# Binding an exposed strand of UreD

An arginine projects from the middle of an exposed β-strand in the urease accessory protein UreD from Actinospica. In the starting model, a 65-residue minibinder laid one of its own strands alongside that one and met the arginine with an aspartate. All structures and binding effects described here came from computational prediction, and none was measured.

Target sequence: MKARARIVARAQPDGTTRLVTLAGETPLLLRRAPHPDGLDTARVHLLGGASGPIGGDDLAYRVDIGPGARVQVRSVAASLALPGPGGAQSTLACDVQVAAGGSLDWRPEPLIAVRGANHSAHAALELAEGAELFWRQDVVLGREEEESGSLCSRLRIRLAGRVVFDHEFALGPRYPGSLGPAGSAGYRRLTLTAELAADQSRPAVRLALTGAGLPELAHAFIP

Starting binder: MIEFDIEKDITEIVRVKNADGEEYDITVEIEYDPDDNTLTIDFIAESGYTLSTTTLKGIKIKIKN

The two are predicted to dock like this:
Amino acid sequence: MKARARIVARAQPDGTTRLVTLAGETPLLLRRAPHPDGLDTARVHLLGGASGPIGGDDLAYRVDIGPGARVQVRSVAASLALPGPGGAQSTLACDVQVAAGGSLDWRPEPLIAVRGANHSAHAALELAEGAELFWRQDVVLGREEEESGSLCSRLRIRLAGRVVFDHEFALGPRYPGSLGPAGSAGYRRLTLTAELAADQSRPAVRLALTGAGLPELAHAFIP
Amino acid sequence: MIEFDIEKDITEIVRVKNADGEEYDITVEIEYDPDDNTLTIDFIAESGYTLSTTTLKGIKIKIKN
């Protein structure tokens, strides 16, 4: 299935953020939600992730945050990357622009790489000087007691035209070295967070590995 | 190789080389939370340099004992 979704936000003179575009296509559905702590920030929920992406899907988000506009993105449930016919790959692209003084806080619920899944994620973030960013990618390797599916992911962040972060990883059965000598990544959940404050010239990047034990990371393919 | 003791948070500075042959420092902060079984690694590149797959793959961490 091919689907495109778009978020365009602009700051208003009264200090609020207007979502001038909030356009989804099944299965990429979008809804504005109330923000609990403020009127200057628009909150968007990503919907429809509980049964996908499915192998063969071609999915993309486009996000444009105007000068001084503030957007928080959340989802309502974890997503399941599911296998498709013939092991076809599903793809999800996120193309983001954040203008000067703009802010994006992107924290969807985890993506679960289900057994047999073949998923590719790609995010390209273009930030102007003075933009703010919080970006979280949260991945669970298989359901409980389930062999993980295969996932590859790339995140590239440009600040004022200069690349400041460009990282990719690949995990699962299609990437044999990714599982280490014991046939396991050594963790069940990987969370990658990139954060850029308005007065910073480089992101702070955090990798959190949660799960099964304390393996030596020398046998795991960590970024 | 960074050797990490799960009972003590550490900060290490690792010198890396990017695809263009440039050398720079990455500050690596490591902690472990036994309550949720989570190893956390923070990476901060020297100003003006990129955190990339090439330079991050060069960082090896070993859990002590």

The binder's fourth strand paired with the target through backbone hydrogen bonds, joining binder N37, L39, I41 and F43 to target G211, L209, L207 and V205, respectively. Binder D42 formed the salt bridge with the arginine, R206. Further along, binder residues 50 to 56 followed a second target strand, from V163 to E168, while binder I6 and Y32 rested against L214 on a target helix.

Each variant made one change to the running best, which at first was the starting design.

## The helix contact and the paired strand

I6P put a proline into a binder loop, replacing the isoleucine that leaned on target L214. The change was predicted to diminish binding. Proline still touched L214, and binder A45 gained a backbone hydrogen bond with target P203, so the contacts did not explain the loss. The rigid ring may have strained the loop.

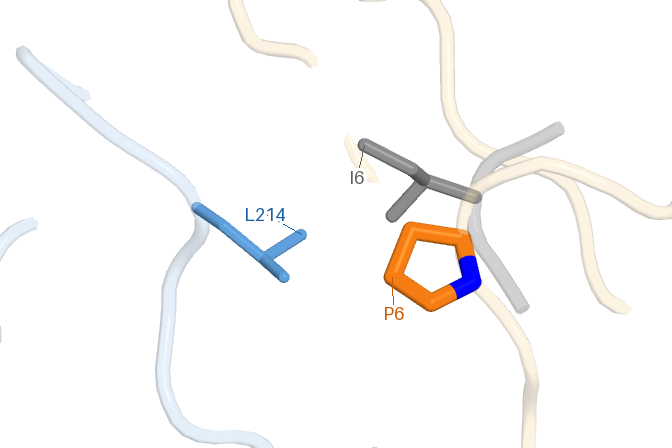
I6P beside target L214, with the old side chain in gray, the new one in orange and target residues in blue. These views use one predicted model apiece and draw its polar contacts as dashes; only those that persist from model to model count as bonds in the text.

I41R placed an arginine midway along the binder's pairing strand, where isoleucine had bonded to target L207 through the backbone. Predicted binding diminished sharply, and the variant could not be placed reliably on the target. Arginine can make the same backbone bonds, so the likely trouble was a long, charged side chain in largely nonpolar surroundings.

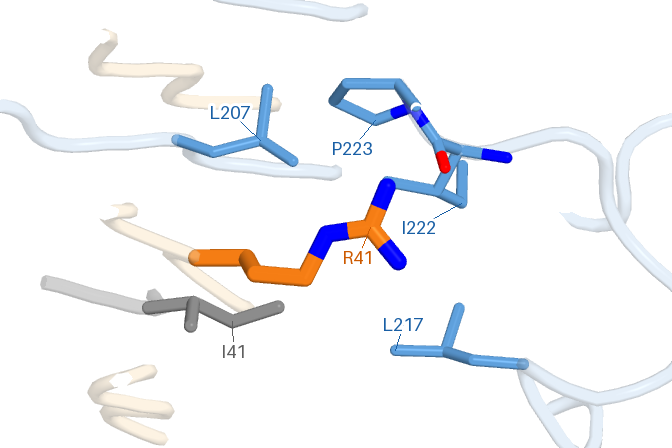
I41R, overlaid on the earlier design's pose, with target L207, L217, I222 and P223.

## The loop along the second target strand

L51V shortened a binder leucine that touched target F165 and V205 and made backbone hydrogen bonds with V164 and D166. This was predicted to diminish binding greatly. Valine kept the backbone bonds and the F165 contact but no longer reached V205, and a new contact between binder L39 and target L214 did not compensate. Leucine's extra length probably let it bridge the two target strands.

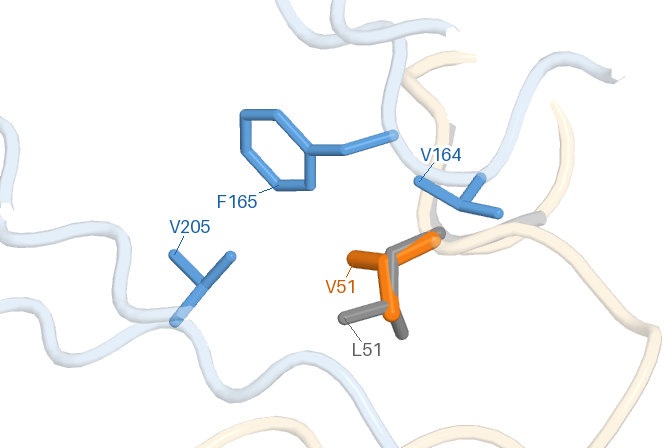
L51V with target V164, F165 and V205.

Next door, T50R replaced a binder threonine that hydrogen-bonded to the backbone of target V163 and lay against V163, V164 and F165. Modelled binding fell steeply. Arginine still touched the two valines but lost the hydrogen bond and the F165 contact, while binder A45 traded its bond to target R202 for one to P203. A short side chain with a hydroxyl seemed better suited to a spot so near the target's backbone.

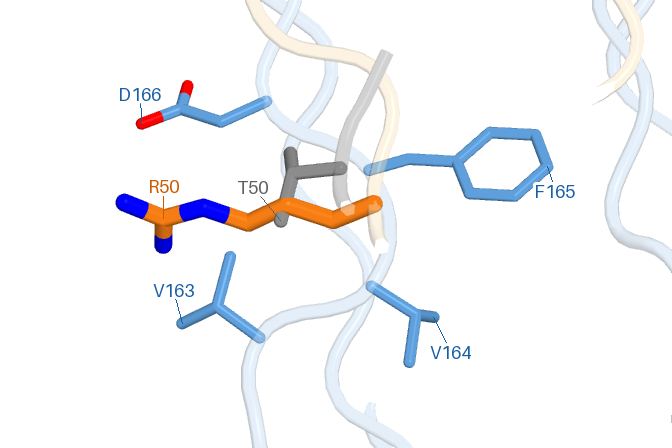
T50R beside the target strand from V163 to D166.

## The two ends of the pairing strand

N37L changed the binder asparagine at the start of the pairing strand, which touched target G211 and hydrogen-bonded to it through both backbone and side chain. The prediction was diminished binding. Leucine kept the backbone bond and touched G211 and A212, but the side-chain bond was gone, as was the packing of binder T53 against target E168. The added nonpolar contact apparently could not repay the lost polar one.

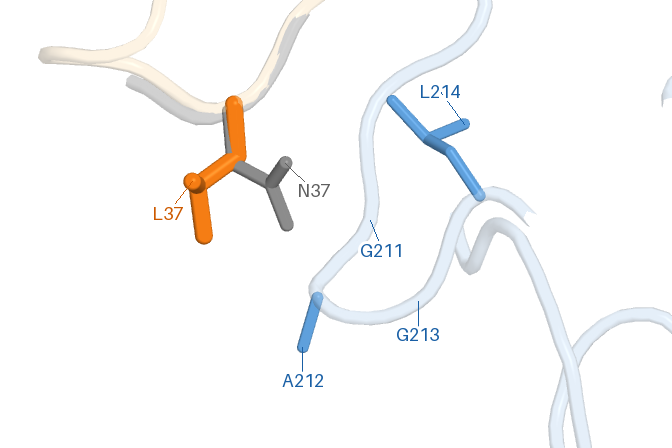
N37L with target G211, A212, G213 and L214.

Just past the strand's other end, A45P replaced a binder alanine whose backbone hydrogen-bonded to target R202. Proline was predicted to diminish binding. It kept that bond and pressed against R202, but binder I44 lost its own contact with the arginine. The change may simply have swapped one contact for another while restricting the loop.

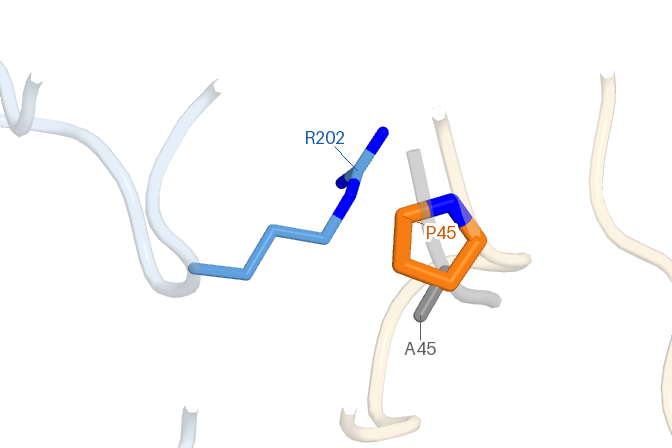
A45P next to target R202.

A45F put an aromatic ring on the same alanine, whose only link had been that backbone bond to R202. The variant was predicted to boost binding and became the running best. Phenylalanine settled against target V164 and P203, and its backbone now bonded with P203. Binder S47 also engaged, hydrogen-bonding to target Q200 and S201 and touching P203, although binder T50 lost contact with V164 and F165. The ring probably filled a nonpolar space that neither alanine nor proline could reach, drawing the loop in with it.

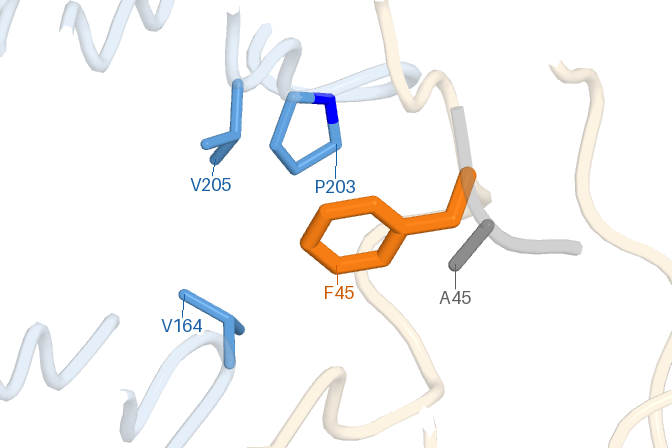
A45F among target V164, P203 and V205.

With F45 carried forward, D36L altered the binder loop just before the pairing strand, where aspartate only grazed target T210. Predicted binding was essentially unchanged, and the change was not kept. Leucine made the same marginal contact, suggesting that this position lay too far out for either charge or greasiness to matter much.

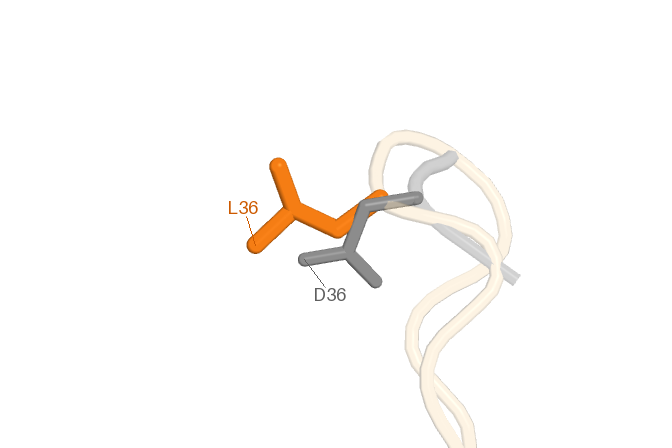
D36L, with no target residue near enough to be drawn.

## On and around the central strand

I59K introduced a charge at a binder loop isoleucine that had no consistent contact with the target. It was predicted to diminish binding severely, and no dependable bound arrangement emerged. Lost interface contacts could not account for this. The isoleucine may have helped hold the binder's own fold together, a job for which lysine is poorly suited.

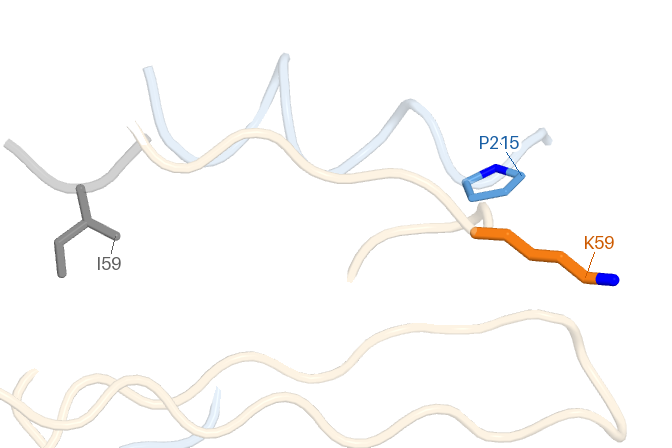
I59K, superimposed on the earlier design's pose, with target P215.

T40I replaced a threonine on the binder's pairing strand that lay against target R206. This change was predicted to boost binding, and it joined F45 in the running best. Isoleucine kept the R206 contact, and binder T38 gained one with target A208. Both threonine and isoleucine are β-branched and favor strands, but isoleucine plausibly offered more nonpolar surface to the hydrocarbon stem of the arginine, leaving its charged tip to binder D42.

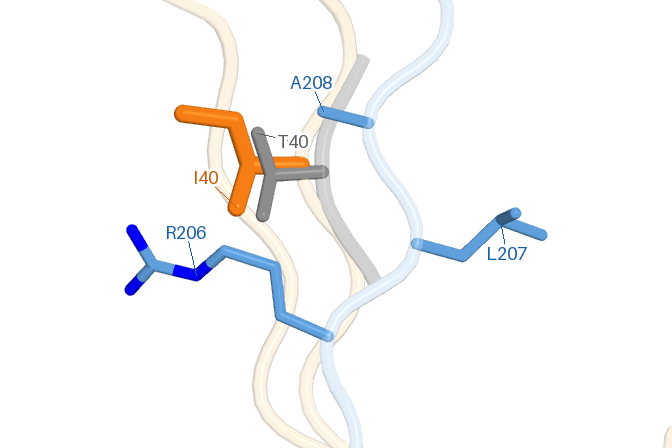
T40I across from target R206, L207 and A208.

## The loop beside target P203

F45Y added a hydroxyl to the binder ring that sat against target V164 and P203. Computed binding diminished dramatically, leaving no trustworthy placement of the binder. Taken with the alanine and proline results, this suggested a snug, nonpolar space that accepted a phenyl ring but lacked room or a hydrogen-bonding partner for the hydroxyl.

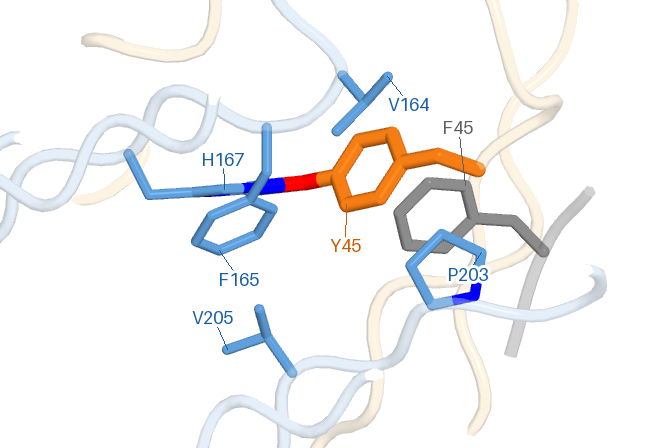
F45Y with target V164, F165, H167, P203 and V205.

E46A trimmed the neighboring binder glutamate, which only brushed target S201 and P203. The variant was predicted to diminish binding by a wide margin, and its position on the target became uncertain. Such faint contacts offered little explanation. Glutamate might have supported the loop's shape or supplied a favorable charge near the target's arginines.

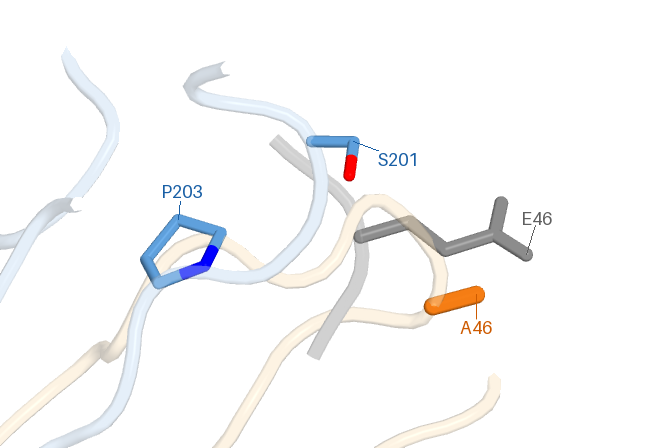
E46A, laid over the earlier design's pose, with target S201 and P203.

## The side facing the target helix

Y32K exchanged the tyrosine on the binder's third strand, which rested on target L214, for lysine. Predicted binding dropped far below that of the running best, and the model gave no convincing complex. A broad aromatic ring can cover an exposed leucine, and a flexible, charged lysine probably could not do the same.

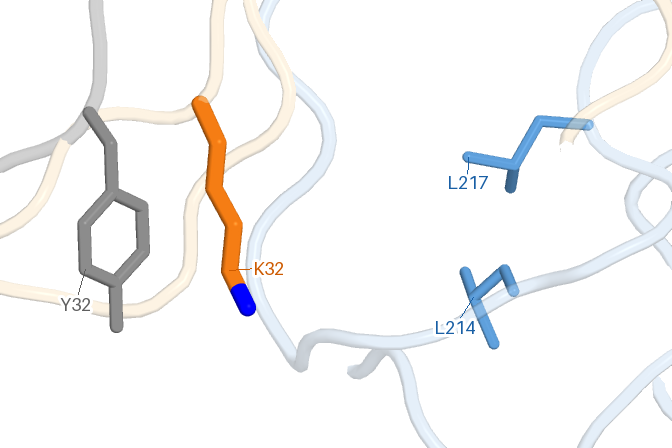
Y32K near target L214 and L217.

L39I moved the branch point of a binder leucine whose backbone paired with target L209. Modelled binding stayed about level, so leucine was retained. Isoleucine preserved the backbone bond, and the position appeared to tolerate either of these similarly sized nonpolar residues.

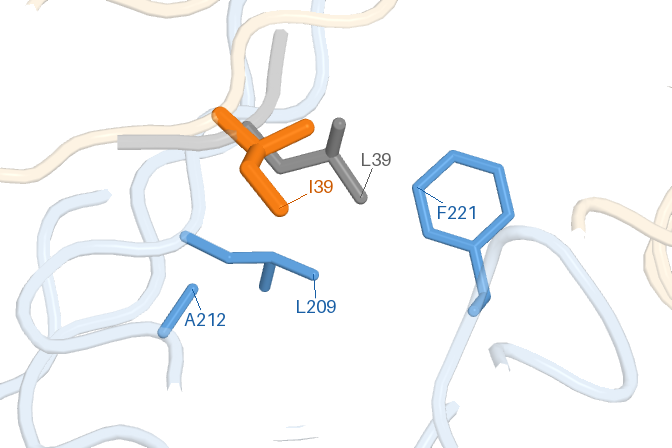
L39I with target L209, A212 and F221.

I6G removed the side chain of binder I6, which in the running best only skimmed target L214. The change was predicted to leave binding much as it was and was not adopted. Glycine remained at the fringe of L214, while binder Y32 gained a hydrogen bond to that residue's backbone and binder N37 touched target A212. The isoleucine side chain thus looked dispensable, hinting that proline's earlier cost came from its backbone constraint, though the two changes were made in different backgrounds.

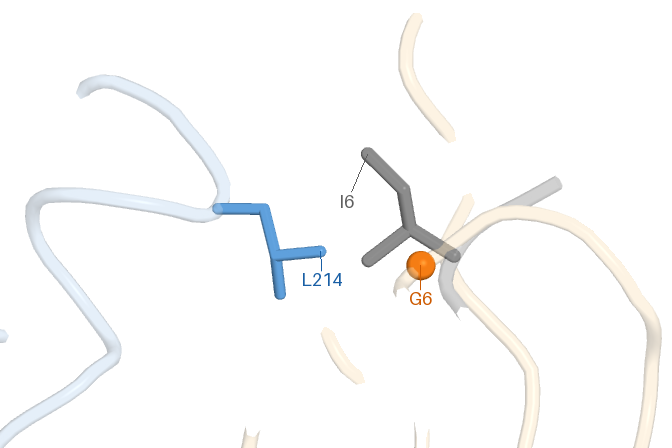
I6G beside target L214.

## What this target wants from a binder

The best design overall carried A45F and T40I. It was predicted to bind far better than the starting design, and its interface was modelled with confidence.

Final binder: MIEFDIEKDITEIVRVKNADGEEYDITVEIEYDPDDNTLIIDFIFESGYTLSTTTLKGIKIKIKN

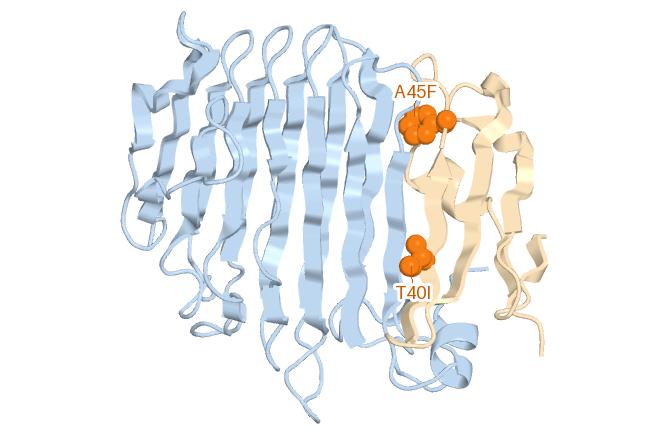
The whole final complex, with the target in pale blue, the binder in pale orange and the changed side chains, I40 and F45, as orange spheres.

The predictions favored a binder strand, spanning positions 37 to 43, that paired with the target's backbone from V205 to G211. Along it, they preferred a hydrogen-bonding asparagine at 37, leucine or isoleucine at 39, and a nonpolar isoleucine at 41. Target R206 was best met by isoleucine at 40, beside the salt bridge from D42, which was never varied.

Beyond the strand, the models favored phenylalanine at binder position 45 against target V164 and P203, a small hydrogen-bonding threonine at 50, the full reach of leucine at 51, and an aromatic tyrosine at 32 over target L214. They also favored keeping binder E46 and I59, despite little or no direct contact. Positions 36 and 6 were more forgiving, accepting leucine and glycine, respectively.

The changes to avoid, by these predictions, were positive charges at binder positions 32, 41, 50 and 59, proline at 6 or 45, a hydroxyl on the ring at 45, leucine at 37, and shortening to alanine at 46 or valine at 51.